# Editing a nanobody against a Bacillota metal-binding protein

A tryptophan, with its broad double ring, sits in a loop of the target, a metal-binding protein from Bacillota. Around it lies the site this nanobody faces, a mix of aromatic, aliphatic and charged side chains.

Target sequence: MEYSVENFKVQAKKFGFSNASELNTNALVFMPEVRQMCNSDLCHSYNKNWMCPPAIGSLENASQKVKDYSFGMIVQTTAQMEDEFDYETIQSTETKHKHNFQKLITELKKEYPEILPMSSGTCSICNKCTYPEQPCRFPDKAFGSMESYGLWVSKVCELSSIPYYYGKNTLTFTSCYLLK

Starting nanobody: EVQLVESGGGVVQPGRSLRLSCAASGFTFNYSIMHWVRQAPGKGLEWIGNIYSLGLTDYNPSLKSLVTISRDDSTNTLYLQMNSLRAEDTAIYYCARDSFFSFSQPGVAHGLDSWGKGTLVTVSS

Computed backbone of the complex, before any changes:
């Protein structure tokens, strides 16, 4: 099937996403500032699993890996919140997004076996990561976040012509797949 | 205990500028991601933007040309500069601390674990 923005949106909606767009891998900008924020351990995952810095590699290595992919798909899940403290909607939206993200990986692998997923958070496959004592238990299934590859999500959205933010009382999770 | 105290609100004429401050205490401010959020009378929350520990900023695209977020880590103070104010900018303005490192989840309640009480800005002629 020929790839288009409308085809990506149709496939994403079938899998439960609220929006999607094509991602041009040649336009991605790898930012040292994003990696420097990971080094300050703001996300509490630095040096704690195989898919986070430093284990995932240098910014140069991460950019080279991404450049091996010729195109991609951004997927989003947006929900309306009842108020500023709608914790239930936040949790349910995150769960829905991550579940649908995994389902679409399985489908995309049928055509793109070397898919590179980049999630909206750190790898959570194992209850306790084997890092650093043992190799990753699931090297073909583990994936990092866009931030762990040095990508600034709002800029990725801008370059892909998809909103980063959908307005008042909304919450959006954004992830992507790189394909080749 | 985390405390965030906004100040600098008040009545201002349309077209003028205003700078809001948020004094932070009870946490390591220079490692924190900080946000500004506002709520106009009778409306829902509107995310204005955030600033990361190293000074990168993300903005609500509809407000990007009108606002600037900055921080002074030596005084633990977050700032919101607003220019060319309009009547629709009348709102309570809140600062909030992000407890969650993620660029894919802008602006509301998720990861904003501490909030100030807000400061009212009224834009009227």
């Amino acid at each position: 099937m020929e790839y288009s923005v409308e085809n990506f949106k149709v496939q994403a909606k079938k899998f439960g996403f609220s929006n999607a767009s094509e991602l041009n891998t040649n336009a991605l900008v790898f930012m040292p500032e994003v990696r420097q924020m990971c080094n300050s351990d703001l996300c509490h995952s630095y040096n704690k699993n195989w898919m986070c810095p430093p284990a995932i590699g240098s910014l140069e290595n991460a950019s080279q890996k991404v450049k091996d992919y010729s195109f991609g798909m951004i997927v989003q899940t947006t929900a309306q919140m009842e108020d500023e403290f709608d914790y239930e909607t936040i949790q349910s939206t995150e769960t829905k997004h991550k579940h649908n993200f995994q389902k679409l990986i399985t489908e995309l692998k049928k055509e793109y076996p070397e898919i590179l997923p980049m999630s909206s958070g750190t790898c959570s496959i194992c209850n306790k990561c084997t890092y650093p004592e043992q190799p990753c238990r699931f090297p073909d299934k583990a994936f990092g976040s866009m931030e762990s590859y040095g990508l600034w999500v709002s800029k990725v959205c801008e370059l892909s012509s998809i909103p980063y933010y959908y307005g008042k009382n909304t919450l959006t999770f954004t992830s992507c797949y790189l394909l080749k | 205990e985390v405390q965030l105290v906004e100040s600098g609100g008040g009545v201002v004429q349309p077209g003028r500028s205003l700078r809001l401050s948020c004094a932070a205490s009870g946490f390591t401010f220079n490692y924190s991601i900080m946000h500004w959020v506002r709520q106009a009378p009778g409306k829902g929350l509107e995310w204005i933007g955030n600033i990361y520990s190293l000074g990168l900023t993300d903005y609500n695209p509809s407000l990007k040309s009108l606002v600037t977020i900055s921080r002074d880590d030596s005084t633990n103070t977050l700032y919101l500069q607003m220019n060319s104010l309009r009547a629709e900018d009348t709102a309570i303005y809140y600062c909030a601390r992000d407890s969650f490192f993620s660029f894919s989840q802008p602006g509301v309640a998720h990861g904003l674990d501490s909030w100030g009480k807000g400061t009212l800005v009224t834009v009227s002629s």

Every structure and binding outcome here comes from prediction rather than experiment. Each step edits the best design so far, and numbering runs sequentially along each chain, not by an antibody scheme.

## Step 1: D to L at position 58

Problem: Would D to L at position 58, in CDR2, set this binder back?

Solution: Yes, predicted binding worsens. Binder D58 hydrogen-bonds to target W152 and S154 and rests against Y164. Leucine's side chain cannot form those bonds, which may be why no reliable pose emerges.

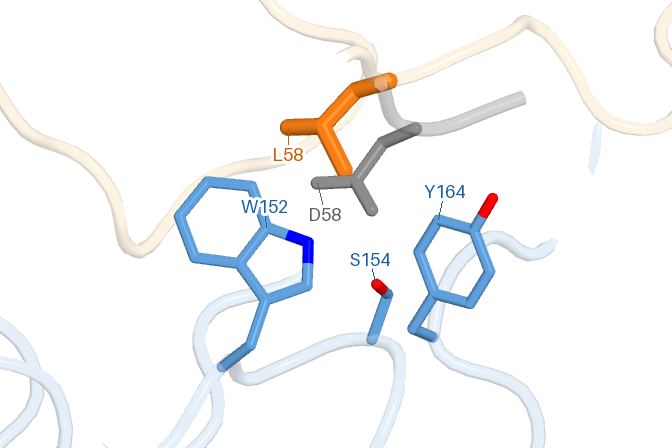
D to L at position 58 beside target W152, S154 and Y164, with the old side chain gray, the new one orange and target residues blue. Only one of the repeated predictions is pictured each time, with dashes for its possible hydrogen bonds; only those that persist from model to model count as bonds in the text.

## Step 2: F to Y at position 103, P to W at position 106

Problem: Suppose CDR3 acquires F to Y at position 103 and P to W at position 106. Which way does binding move?

Solution: Downward, the prediction says. Binder F103 nestles among target V34, M37, E147, W152 and V153, while binder P106 meets target Y164 and Y165. The variant's placement is uncertain. Added bulk may crowd either spot, but this step cannot separate the edits.

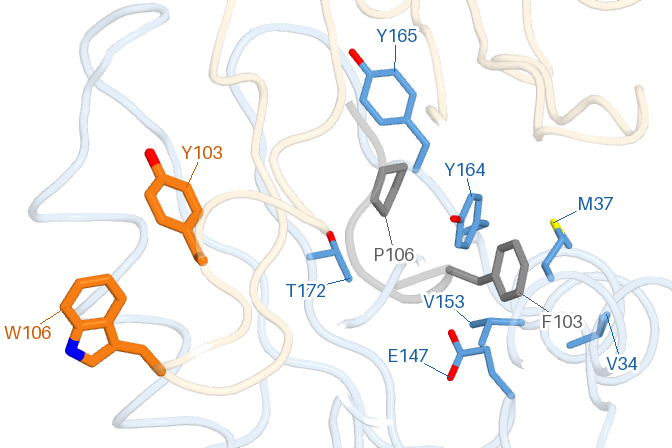
F to Y at position 103 and P to W at position 106, overlaid on the earlier pose near target M37, E147 and Y165.

## Step 3: A to D at position 109

Problem: Will A to D at position 109, in CDR3, let the binder engage more strongly?

Solution: No, less strongly, as modelled. Binder A109 touches target E84 and F85, and the variant has no dependable pose. Repulsion between aspartate and target E84 is a plausible cause.

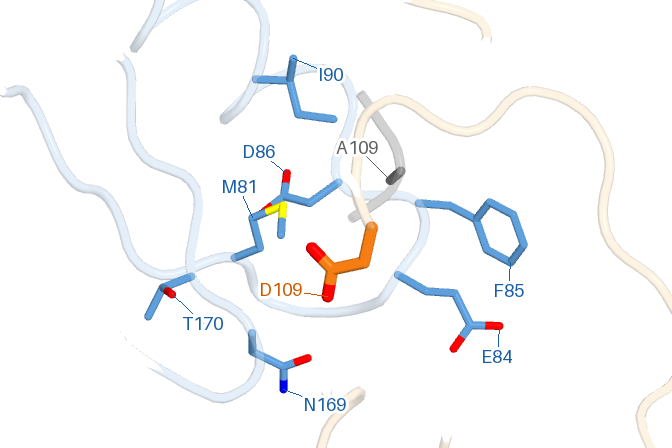
A to D at position 109, overlaid on the earlier pose near target E84, F85 and D86.

## Step 4: Y to L at position 52, S to Y at position 53

Problem: If Y to L at position 52 and S to Y at position 53 were the only differences, would binding stay the same?

Solution: No, it is expected to decrease. In CDR2, Y52 leans on target M37, while binder S53 grazes target M37 and L42. The variant cannot be placed reliably, and either losing one ring or adding the other could be responsible.

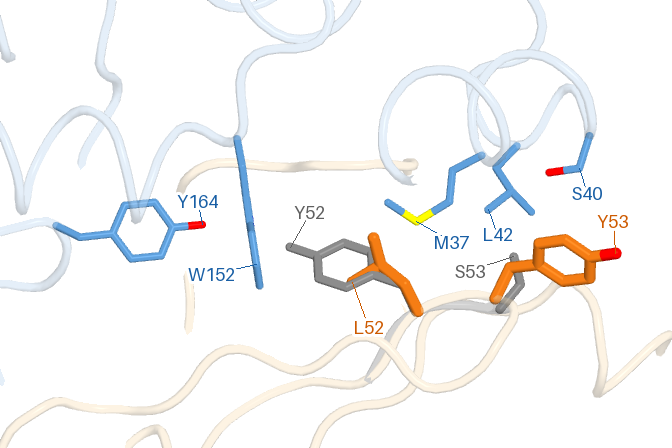
Y to L at position 52 and S to Y at position 53, overlaid on the earlier pose near target M37 and L42.

## Step 5: S to M at position 104

Problem: Would S to M at position 104, in CDR3, cost the binder ground?

Solution: No, predicted binding more or less stands still. Methionine keeps serine's contact with target S120 and trades T174 for G121 and E147. Gains and losses elsewhere may cancel, and serine stays.

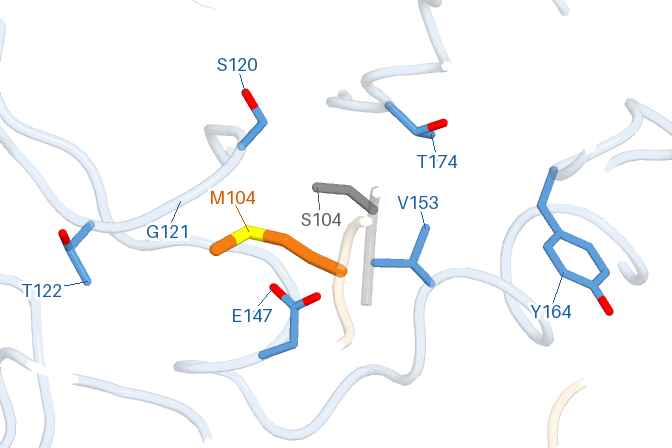
S to M at position 104 beside target S120, G121 and E147.

## Step 6: I to L at position 33

Problem: If the best design so far takes I to L at position 33, in CDR1, where does binding go?

Solution: Probably nowhere, as the prediction stays flat. Isoleucine touches target L42, whereas leucine holds no lasting contact, suggesting that this touch contributes little. The edit is not kept.

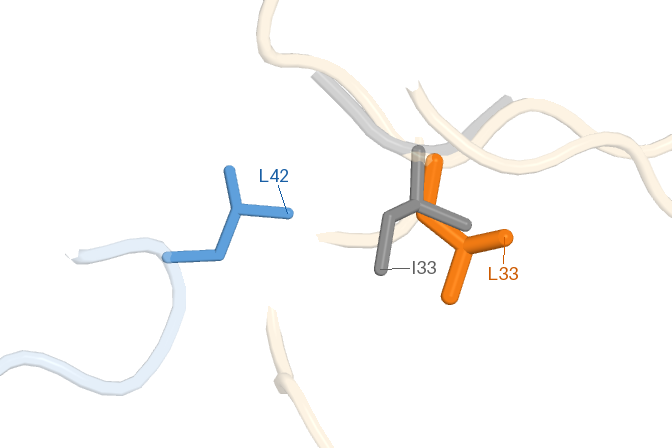
I to L at position 33 with target L42.

## Step 7: D to I at position 58

Problem: Will D to I at position 58 strengthen the binder's hold?

Solution: No, the modelled hold weakens, with no trustworthy pose. Like leucine, isoleucine cannot replace aspartate's hydrogen bonds to target W152 and S154, so this spot appears to need polarity.

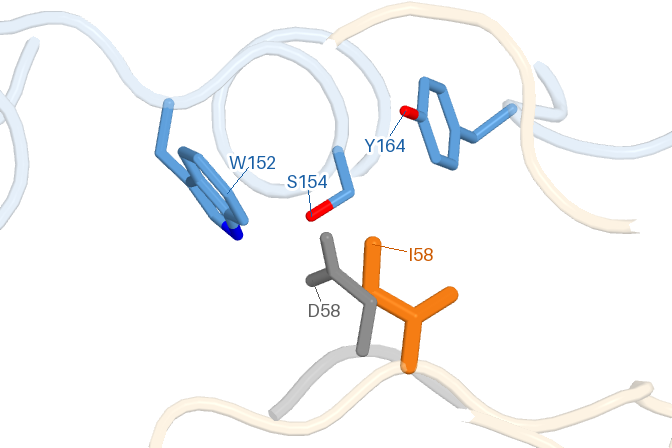
D to I at position 58 beside target W152, S154 and Y164.

## Step 8: S to D at position 104

Problem: With S to D at position 104 as the sole difference, would binding be unchanged?

Solution: No, it is predicted to fall. Serine lies against target S120 and T174, but aspartate leaves the pose unresolved. Since the larger methionine is tolerated, negative charge near target E147 is a likelier cause than size.

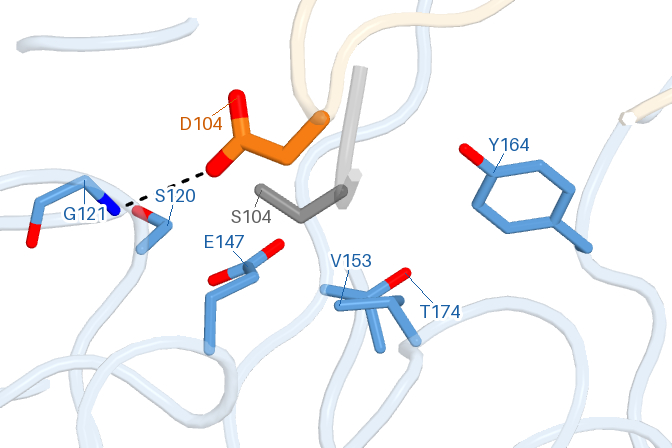
S to D at position 104 beside target S120, E147 and T174.

## Step 9: P to W at position 106

Problem: Would P to W at position 106, on its own, be a setback?

Solution: Yes, computed binding worsens. Compact proline fits against target Y164 and Y165, while tryptophan yields no convincing pose, perhaps through crowding or lost loop rigidity. This edit could explain step 2, leaving the effect of tyrosine at position 103 unknown.

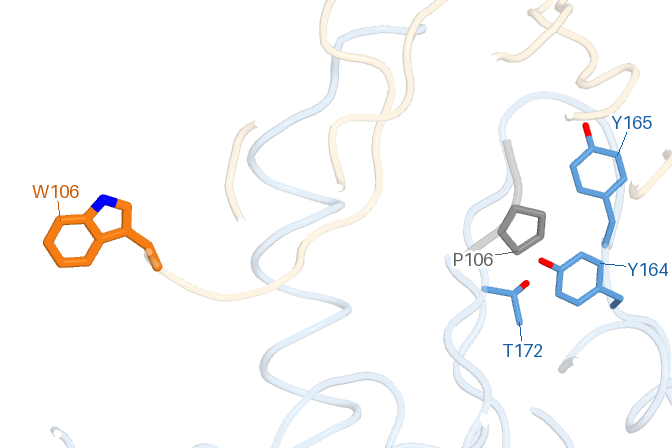
P to W at position 106, overlaid on the earlier pose near target Y164 and Y165.

## Step 10: F to H at position 103

Problem: Imagine the binder with F to H at position 103. Which direction does binding take?

Solution: Most likely neither, for predicted binding stays level. Histidine gives up phenylalanine's contacts, including target M37, E147 and W152, and touches G121 instead, while binder Y52 gains target W152. The contacts do not explain why this costs so little. Phenylalanine stays.

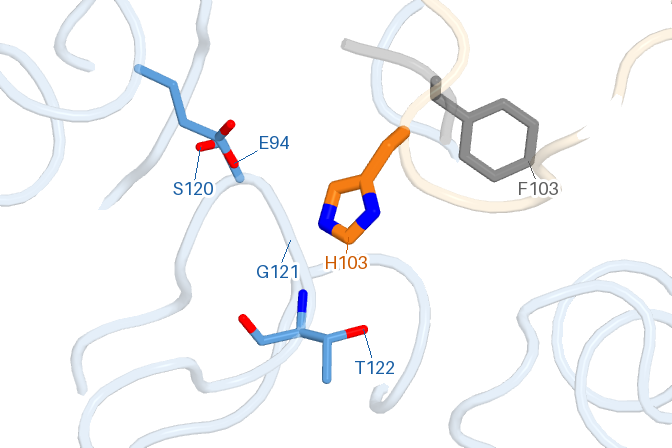
F to H at position 103, with the old binder overlaid on the new pose near target S120 and G121.

## Step 11: A to I at position 109

Problem: Will A to I at position 109 let the binder grip more firmly?

Solution: Yes, more firmly in the prediction, and the edit carries forward. Isoleucine keeps contact with target E84 but not F85. Binder Y52 gains target W152, and a backbone hydrogen bond to target Y164 now comes from binder Y59 instead of F103. The larger, uncharged side chain may help by reseating the binder.

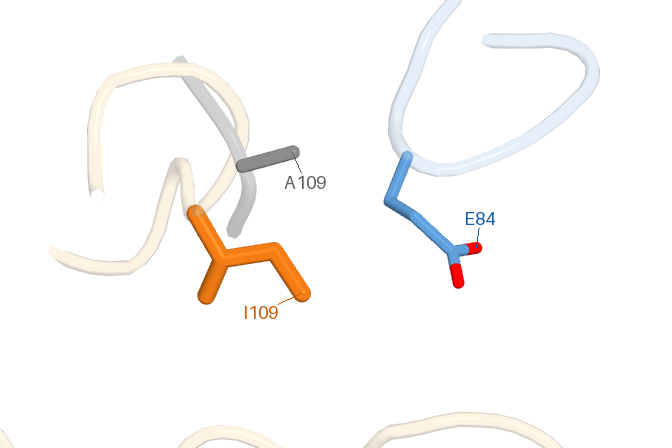
A to I at position 109, with the old binder overlaid on the new pose near target E84.

## Step 12: S to V at position 53

Problem: If only S to V at position 53 were added, would binding remain the same?

Solution: Yes, about the same, as computed. Serine skims target M37, while valine settles against target L42. That nonpolar contact brings no clear benefit, so serine remains.

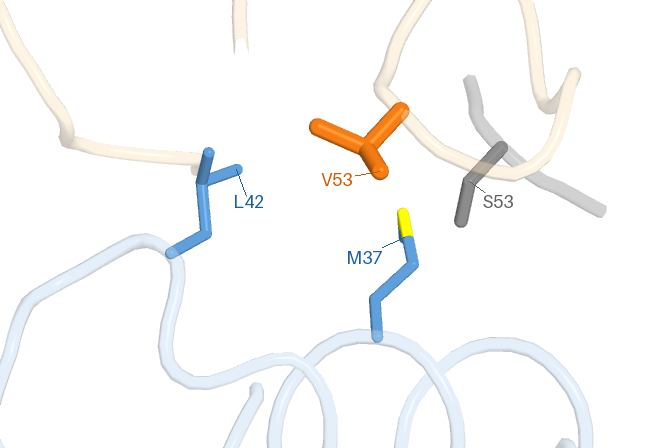
S to V at position 53 beside target M37 and L42.

## Step 13: S to L at position 104

Problem: Would S to L at position 104 move the binder backward?

Solution: No, predicted binding holds steady. Serine now only brushes target S120, E147, T172 and T174, and leucine contacts G121. Uncharged bulk again seems tolerated without reward, and the edit is dropped.

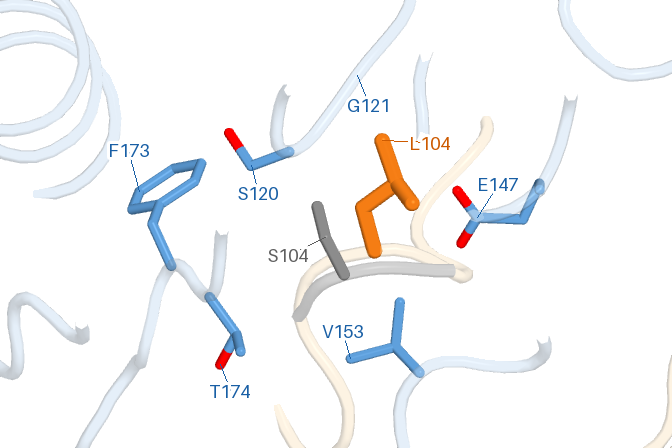
S to L at position 104 beside target S120, G121 and E147.

## Step 14: F to M at position 103, H to A at position 110

Problem: Should CDR3 acquire F to M at position 103 and H to A at position 110, which way would binding shift?

Solution: Upward, by prediction, and both edits carry forward. Methionine keeps target E147 and W152 and swaps M37 for L42. Alanine trades histidine's contact with target I90 for F85, keeps Y87, and hydrogen-bonds to it through the backbone. Binder L45 also gains a backbone hydrogen bond to target E84. Shedding two rings may let the loop settle better, but neither edit can be credited alone.

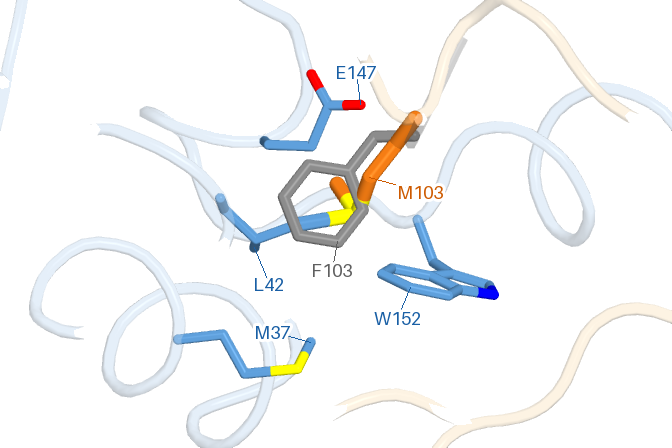
F to M at position 103 beside target M37, L42, E147 and W152.

## Step 15: Y to F at position 31

Problem: Will Y to F at position 31, in CDR1, tighten binding?

Solution: No, modelled binding is about as tight. Tyrosine contacts target S40, while phenylalanine hardly reaches target L42. The hydroxyl seems to matter little, and tyrosine stays.

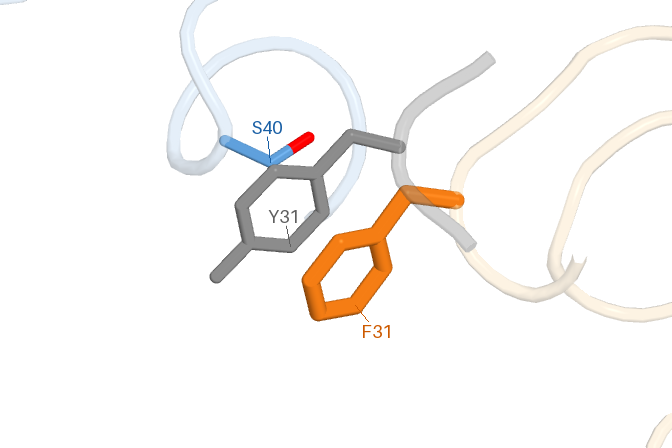
Y to F at position 31 with target S40.

## Step 16: Q to I at position 105

Problem: Were Q to I at position 105, in CDR3, the only difference from the best design so far, would binding stay put?

Solution: No, predicted binding rises greatly, and the edit is kept. Both side chains lie on F173 in a target strand, but nonpolar isoleucine probably suits that ring better than a polar amide does. Binder S102 gains a hydrogen bond to the backbone of target S120. Binder M103 gains contact with target V34 and a backbone hydrogen bond to target E147, although CDR2 loses some contacts with target M37 and W152.

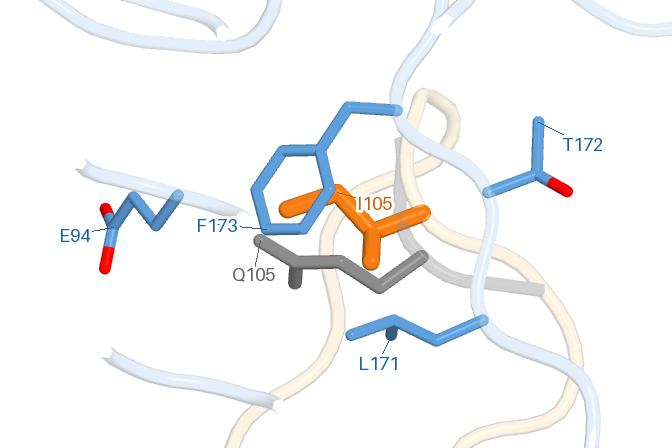
Q to I at position 105 beside target L171, T172 and F173.

## Step 17: I to D at position 33

Problem: Would I to D at position 33 leave this binder worse off?

Solution: Yes, predicted binding worsens sharply. Isoleucine rests on target L42, and aspartate gives no credible pose. Leucine loses that contact harmlessly in step 6, so the likelier trouble is placing a charge beside a nonpolar surface.

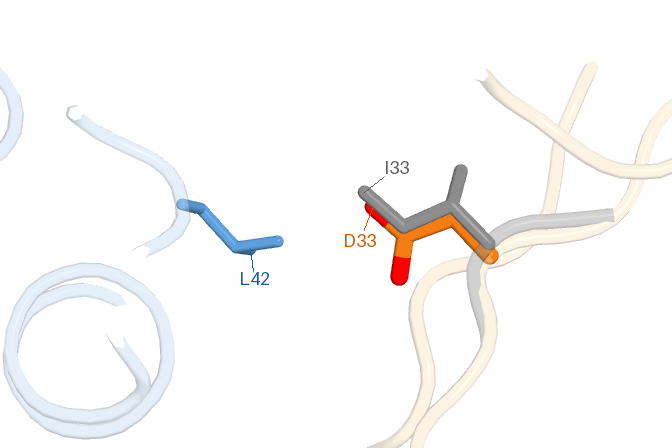
I to D at position 33, overlaid on the earlier pose near target L42.

## What this target wants

The overall best design comes from step 16 and is predicted to bind far better than the start, with a confidently modelled interface. It carries F to M at position 103, Q to I at position 105, A to I at position 109 and H to A at position 110.

Final sequence: EVQLVESGGGVVQPGRSLRLSCAASGFTFNYSIMHWVRQAPGKGLEWIGNIYSLGLTDYNPSLKSLVTISRDDSTNTLYLQMNSLRAEDTAIYYCARDSFFSMSIPGVIAGLDSWGKGTLVTVSS

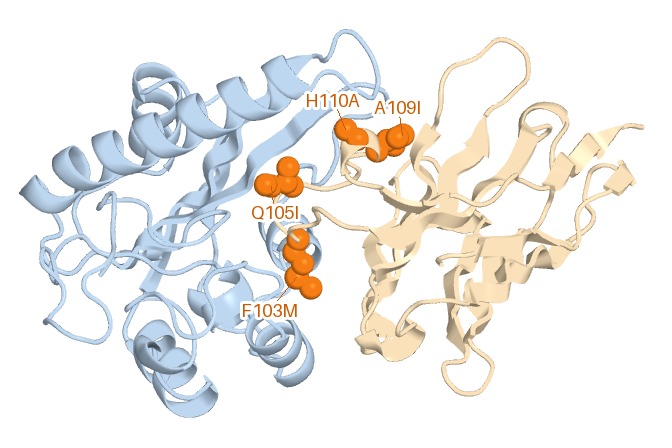
The final complex, with the target pale blue, the binder pale orange and the side chains that differ from the start as orange spheres.

The predictions favor a largely nonpolar CDR3 face. The clearest gain comes from binder I105 against target F173, followed by binder I109 beside target E84 and F85. Flexible M103, near target W152, and small A110, against target F85 and Y87, are favored as a pair.

They also favor keeping binder D58, which ends up hydrogen-bonded to target W152, S154 and Y164, and compact binder P106 against target Y164 and Y165. Binder positions 31, 33, 53 and 104 tolerate the uncharged single edits tried, without benefit.

The predictions argue against aliphatic side chains at binder position 58, tryptophan at 106, and leucine at 52 combined with tyrosine at 53. They likewise disfavor aspartate at 33, 104 or 109, where its charge would face nonpolar or acidic parts of the target.